# Designing a minibinder against a periplasmic heavy metal sensor

The target is a periplasmic heavy metal sensor from Acidobacteriota.

Target sequence: MGFRVREMNRFLRAGFLSAFIVVAGAYGVSAQTPQPKPSATPVRSSDPGPIKSSPAYAEVLLRKTELEADLLSFADDYTDQNPKVIDARFELATLSKDIDRLFAVRPDDVQKLTLALGKLIVRRAEVETELNRLLRTYKPDHPQAQRALKKAELYRDALKDVLGSK

Starting binder: SPKRERLRELMREWLRQHAARTGGPAPSEEKVRRAEELLDAELEDFDDEQLDTMIEAIERRLRERR

A model of the two together, with the target as the first chain:
Amino acid sequence: MGFRVREMNRFLRAGFLSAFIVVAGAYGVSAQTPQPKPSATPVRSSDPGPIKSSPAYAEVLLRKTELEADLLSFADDYTDQNPKVIDARFELATLSKDIDRLFAVRPDDVQKLTLALGKLIVRRAEVETELNRLLRTYKPDHPQAQRALKKAELYRDALKDVLGSK
Amino acid sequence: SPKRERLRELMREWLRQHAARTGGPAPSEEKVRRAEELLDAELEDFDDEQLDTMIEAIERRLRERR
């Protein structure tokens, strides 16, 4: 199972130029009507509209966007092994999982998507990232790692109380 | 659109306030530009009501200073 990933990357980059023309398909004739949905009600549990306009999502979107901008800027100066890149990727992944939980909220519970919840989600991702950084440096039983773990558990529990365990 | 331009302005202010709160340097112009472009992409399919609601939520957040 030890094939060379670098050889694959060189091959993909050599064929790269032809892939960029895919965006030209955005000339819109077929894009105005993505597909007729057979029987969609205006507000369903899978409808992201009310969730995307919530105060919670607004807060989380701003932080997500900042992390994405950081990663683009870091790509100019750092490799994937740089701690700043590792931390930003970890935080973005953690935040993205909680964003998925926001979109799973039932329509009747959209009023729970408050600014306070958004702040909680953003802060939880920061705390989890600090824990991950400490665990790269210390053994899990180290006092600093244990304090960070207990703090992360508090935020995980607070989020569970608002959004449920899933 | 004027509402999308407003949201880009709010994104810039968010970046400045967040840097100040965390004791970091002011965001570079490159970071600001990239963040604005990423935000525009995320908001591509928002309608006017969704944009209005998001603008109001962010304006309130920025005024609270917490």

All structures and changes in binding described here are computed predictions, and none has been checked by experiment.

## H18Q and T22A

How does a candidate with H18Q and T22A stack up against the parent, meaning the best design so far?

Result: Far behind it in predicted binding. In the binder's first helix, H18 hydrogen-bonds to target R63 and rests against E66, whereas Q18 only grazes target D70. T22 has no lasting contact, and A22 just reaches target K84. Losing the histidine is the likelier cause, though this pair does not separate the replacements.

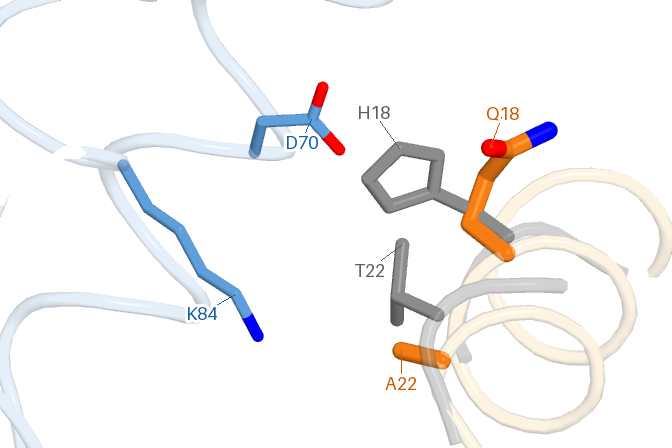
H18Q and T22A with target D70 and K84, showing old side chains in gray, new ones in orange and target residues in blue. Each close-up shows one of several predicted models, with close polar atoms joined by dashes; the discussion ignores those that don't recur across predictions.

## L39S and F46K

Following L39S and F46K, how does the binder compare with the parent?

Result: It is predicted to bind worse. L39, in the second helix, lies against target L61, a contact that the small, polar serine loses. In the following loop, F46 leans on target K52, while K46 only brushes target L61. The pose shifts, and binder E42 loses its contact with target L61 and its salt bridge to K64. Reduced hydrophobic packing at either position could be responsible.

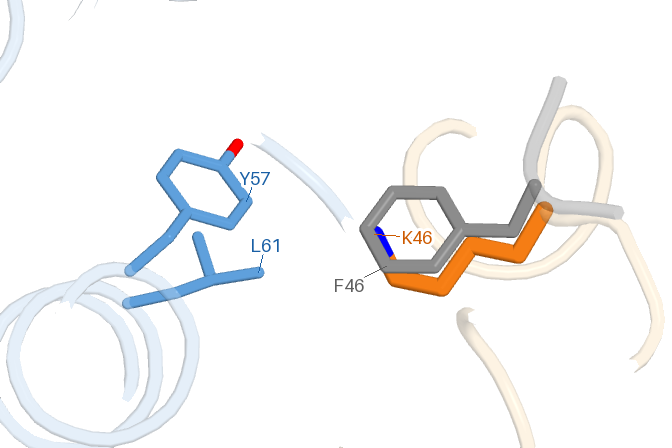
F46K with target Y57 and L61.

## R66Q

Does R66Q improve binding, or is it a liability?

Result: It is a predicted liability. The binder's last residue, R66, makes glancing contact with target K119, and glutamine gives this up. The pose moves, bringing binder R34 against target A69. These small changes do not explain the decline.

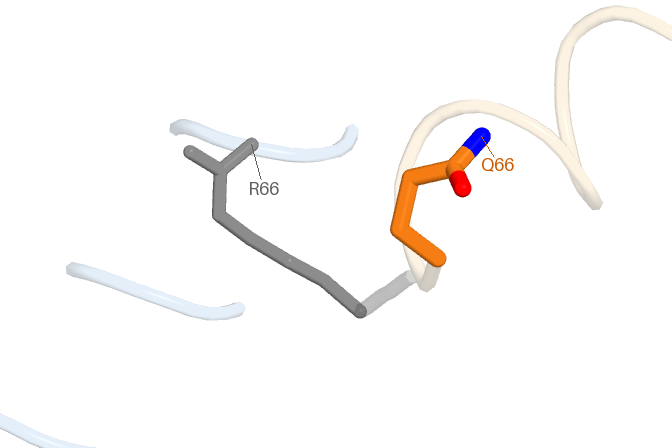
R66Q, with no target residue near enough to draw.

## L15N

Where does the L15N candidate stand against the parent?

Result: Behind it in modelled binding. L15, in the first helix, sits against target E66, but asparagine keeps no hold on the target. In the shifted pose, binder H18 hydrogen-bonds to target E66 and binder P25 reaches target S73 and F74. However, binder W14 leaves target L62, and binder L39 leaves target L61. The leucine probably helps seat these hydrophobic neighbours.

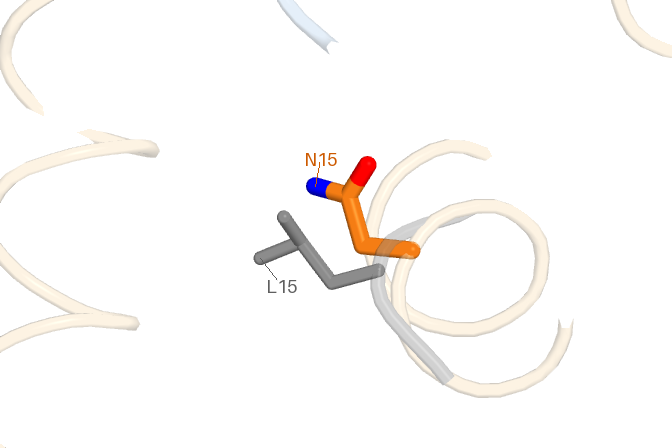
L15N, with no target residue within drawing range.

## L38F and R66M

With L38F and R66M in place, how does binding compare with the parent's?

Result: It is predicted to be comparable. L38, in the second helix, nestles against target E68 and A69, while the bulkier phenylalanine only skims E68. M66 drops the faint terminal contact with target K119, the pose shifts, and binder E42 loses its salt bridge to target K64. The contacts do not show why these losses are tolerated, and neither replacement is kept.

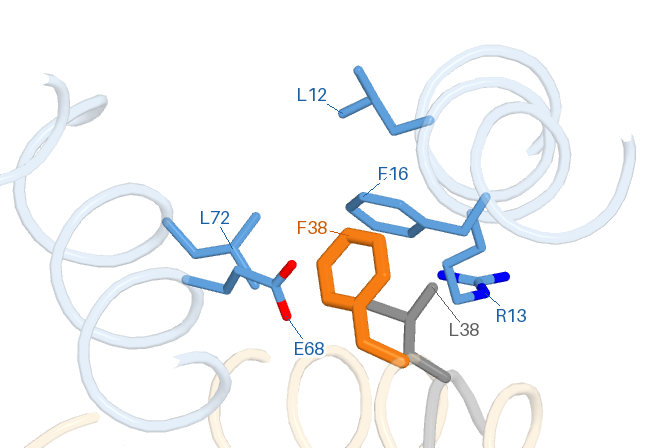
L38F with target L12, R13, F16, E68 and L72.

## L43F

Is L43F a help to binding or a liability?

Result: A liability, as modelled. At this second-helix position, leucine and phenylalanine alike scarcely reach target L61. The binder shifts, separating its L38 from target E68, its L39 from target L61 and its E42 from target K64. The larger ring seems to unsettle the helix without adding useful packing.

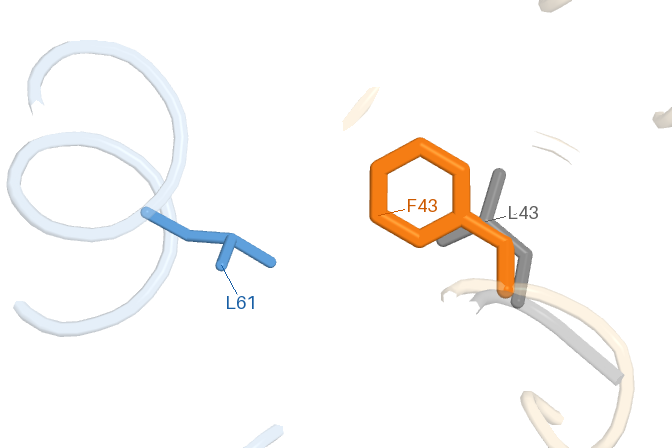
L43F with target L61.

## H18S and R61E

How does the candidate with H18S and R61E measure up to the parent?

Result: Its predicted binding falls far behind. S18 contacts and hydrogen-bonds to target E66 but lacks the histidine's bond to target R63. In the third helix, R61 forms a salt bridge with target E59 and lies along L115 and K119. E61 pairs with target K119 instead, placing a negative charge beside E59, and the pose shifts. That repulsion, the missing histidine or both may account for the drop.

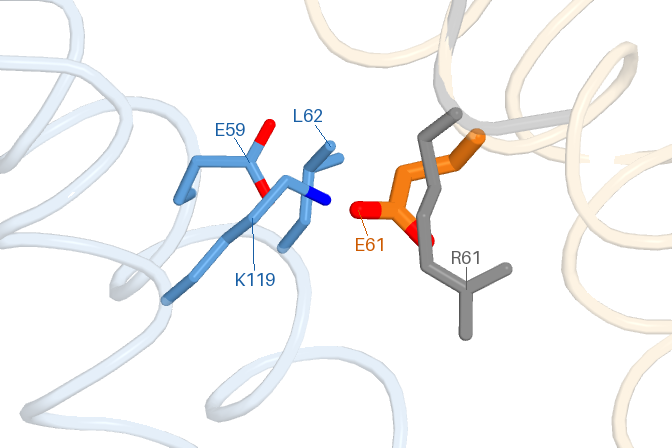
R61E with target E59, L62 and K119.

## R61S

Following R61S, how does the binder compare with the parent?

Result: It is expected to bind comparably. Serine gives up the arginine's contacts with target E59, L115 and K119, and the pose moves. Relief from the like charge of K119 may offset the lost salt bridge to E59. The arginine appears dispensable here, but the parent stays unchanged.

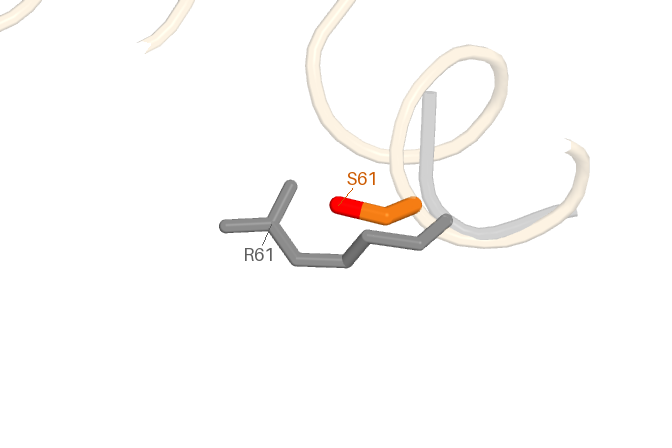
R61S, with no target residue close enough to show.

## L39S and F46L

Do L39S and F46L improve binding, or are they a liability?

Result: Together they are a predicted liability. S39 again loses target L61, and L46, although hydrophobic, does not keep the phenylalanine's contact with target K52. Both candidates carrying L39S fall behind, which suggests that position 39 needs a nonpolar side chain, but both also remove F46.

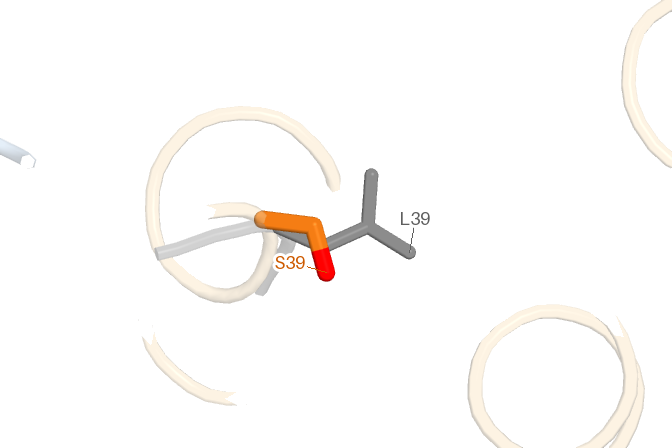
L39S, with no target residue near enough to draw.

## Q50Y

How does the Q50Y candidate stack up against the parent?

Result: Behind it in computed binding. Q50, early in the third helix, hydrogen-bonds to the backbone of target G49 and touches S53. Tyrosine lies against target S46, D47 and P48 instead. The shifted pose adds salt bridges from binder E42 to target K52 and from binder R21 to target E126, though R21 also nears the positive target R123. These gains apparently cannot replace the glutamine's backbone bond.

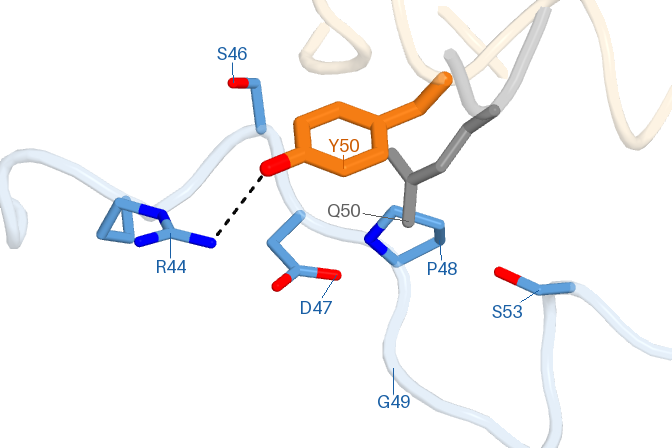
Q50Y with target R44, S46, D47, P48, G49 and S53.

## L15A

After L15A, how does binding compare with the parent's?

Result: It is predicted to be far worse. The short alanine loses the leucine's contact with target E66. As the pose shifts, binder P25 meets target S73, but binder L38 comes off target E68, and binder L39 and E42 come off target L61. As with asparagine, the losses reach the second helix, suggesting that the bulk of L15 supports the wider interface.

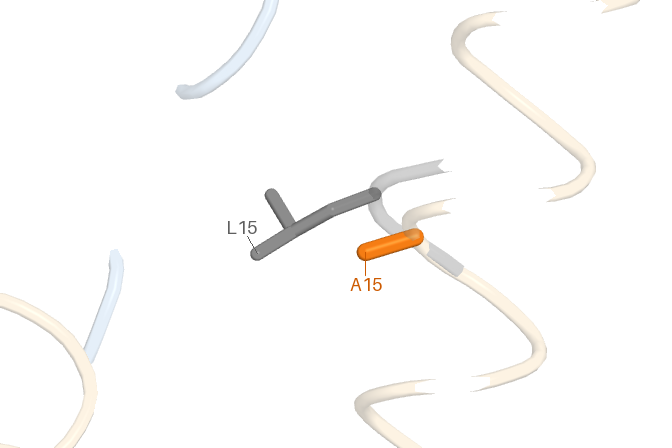
L15A, with no target residue within drawing range.

## E42D and R65Y

Do E42D and R65Y help binding or hinder it?

Result: They improve predicted binding, and this candidate becomes the parent. In the second helix, the shorter D42 keeps the contact with target L61 and the salt bridge to K64, but loses the hydrogen bond to Y57 and sits near the like-charged E68. Late in the third helix, R65 has no stable partner, whereas Y65 hydrogen-bonds to target E66. That bond is a plausible source of the gain, but neither replacement is tested alone.

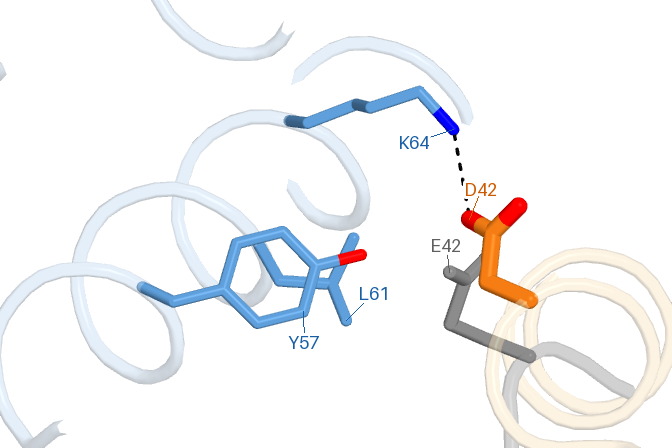
E42D with target Y57, L61 and K64.

## R60W

Where does the R60W candidate stand against the new parent?

Result: Behind it in predicted binding. In this parent, R60 in the third helix forms a salt bridge with target E59 and rests on L115. Tryptophan keeps neither contact. The site seems to suit a flexible, positive side chain better than a rigid, neutral ring.

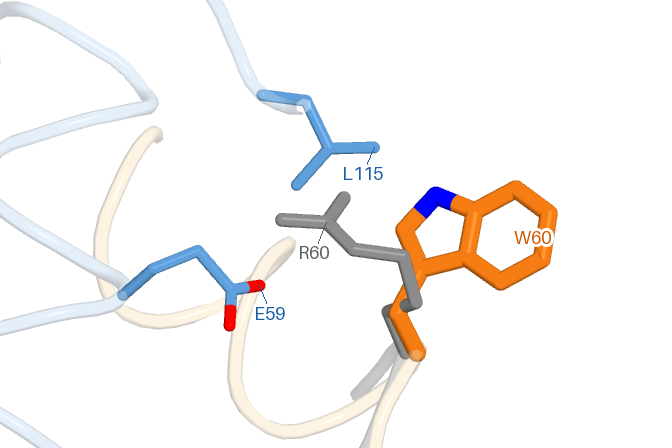
R60W with target E59 and L115.

## W14I

Following W14I, how does the binder compare with the parent?

Result: It is modelled to bind worse. W14, in the first helix, spreads across target L62, T65 and E66 and hydrogen-bonds to E66. Isoleucine retains only L62, and binder H18 no longer lies against target D70. Binder M11 and A57 pick up contacts nearby, but these apparently cannot replace the broad indole ring and its hydrogen-bond donor.

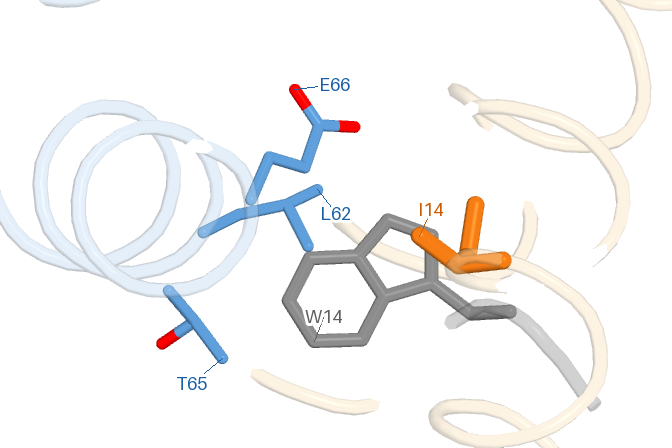
W14I with target L62, T65 and E66.

## G24A

Does G24A improve binding, or is it a liability?

Result: Neither; the prediction is neutral. Position 24 lies in the loop after the binder's first helix, where neither glycine nor alanine engages the target consistently. The added methyl group presumably has little to act on, and it is not carried forward.

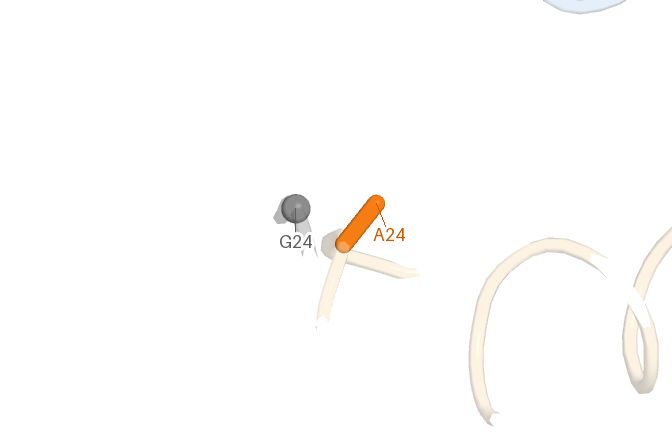
G24A, with no target residue close enough to show.

## H18R

How does the H18R candidate measure up to the parent?

Result: It trails in predicted binding. In this parent, H18 sits against target E66 and D70 and hydrogen-bonds to D70. Arginine forms salt bridges with both acids but approaches the positive target R63. Binder R21 also pairs with target E66, while binder Y65 loses its bond there and binder W14 leaves target T65. Repulsion and disturbed neighbours may outweigh the new charge pairs.

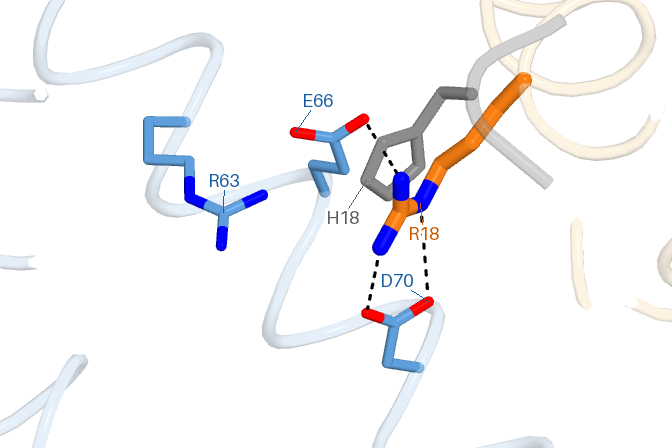
H18R with target R63, E66 and D70.

## H18Q

With H18Q alone, how does binding compare with the parent's?

Result: It is predicted to be far worse. Glutamine loses the histidine's hold on target E66 and D70. Binder M11 takes over from W14 at target T65, and binder K31 loses target L72 and its salt bridge to D76. Since candidates with glutamine, serine and arginine all fall behind, the compact, polar histidine ring probably supplies a fit that hydrogen bonding or charge alone cannot.

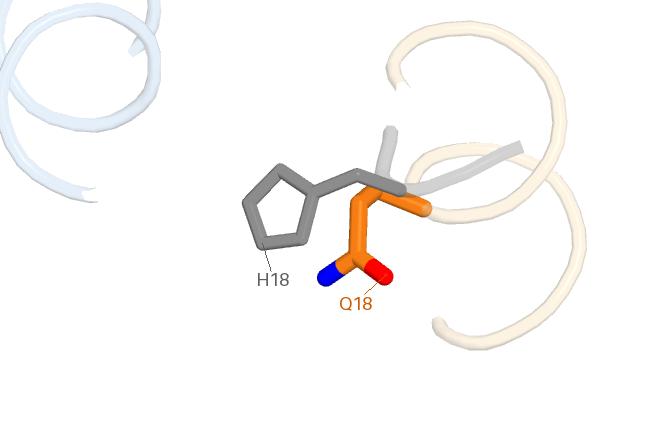
H18Q, with no target residue near enough to draw.

## L39F

Is L39F an improvement or a liability?

Result: It improves predicted binding and is kept. L39 contacts target L61 and T65 in the parent, and phenylalanine holds both while extending to L62, although binder M54 loses its own contact with that leucine. The larger ring likely covers this hydrophobic patch more fully, consistent with the poorer showing of the serine candidates.

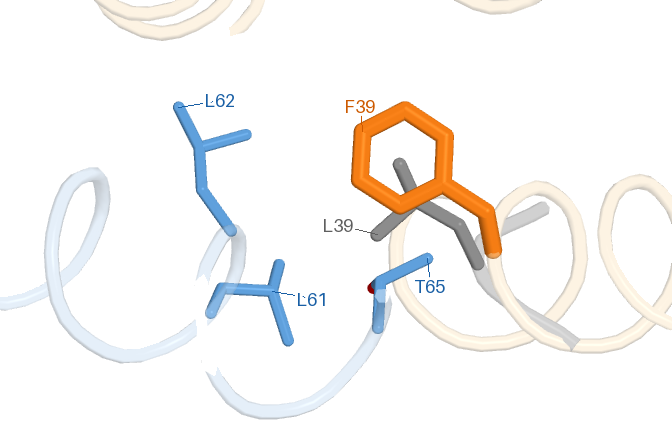
L39F with target L61, L62 and T65.

## The resulting design

The best design overall carries L39F, E42D and R65Y, and is predicted to bind far better than the starting binder, with a confidently modelled interface.

Final sequence: SPKRERLRELMREWLRQHAARTGGPAPSEEKVRRAEELFDADLEDFDDEQLDTMIEAIERRLREYR

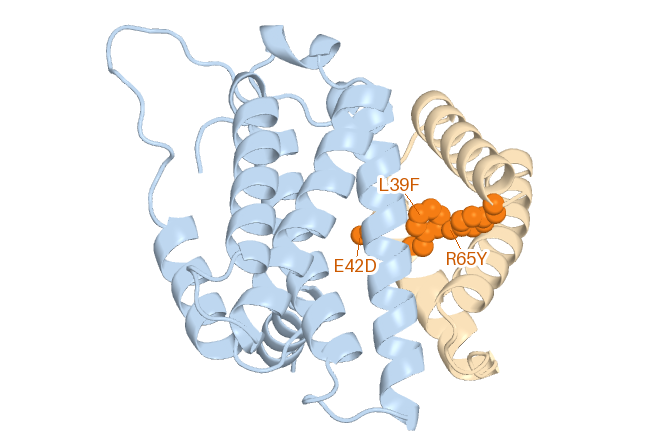
The whole final complex, with the target in pale blue, the binder in pale orange and the side chains from L39F, E42D and R65Y as orange spheres.

## What this target wants from a binder

The predictions favor large hydrophobic side chains over target L61, L62 and T65, supplied by binder F39 and W14, with L15 apparently steadying the pose. At the acidic target E66 and D70, they favor rings that can hydrogen-bond: W14 and especially H18. Binder Y65 fits that pattern, though its benefit is seen only together with D42, which pairs with target K64. Toward the edges, they favor binder Q50 against the backbone of target G49 and a positive R60 beside target E59.

The predictions argue against shrinking binder positions 14 and 15, replacing H18 even with a complementary charge, removing the hydrophobic bulk at 39 and 46 together, or putting aromatic rings at 43, 50 and 60. Glutamine at binder position 66 is also disfavored, for unclear reasons. Serine at 61 and alanine at 24 are tolerated but bring no predicted gain.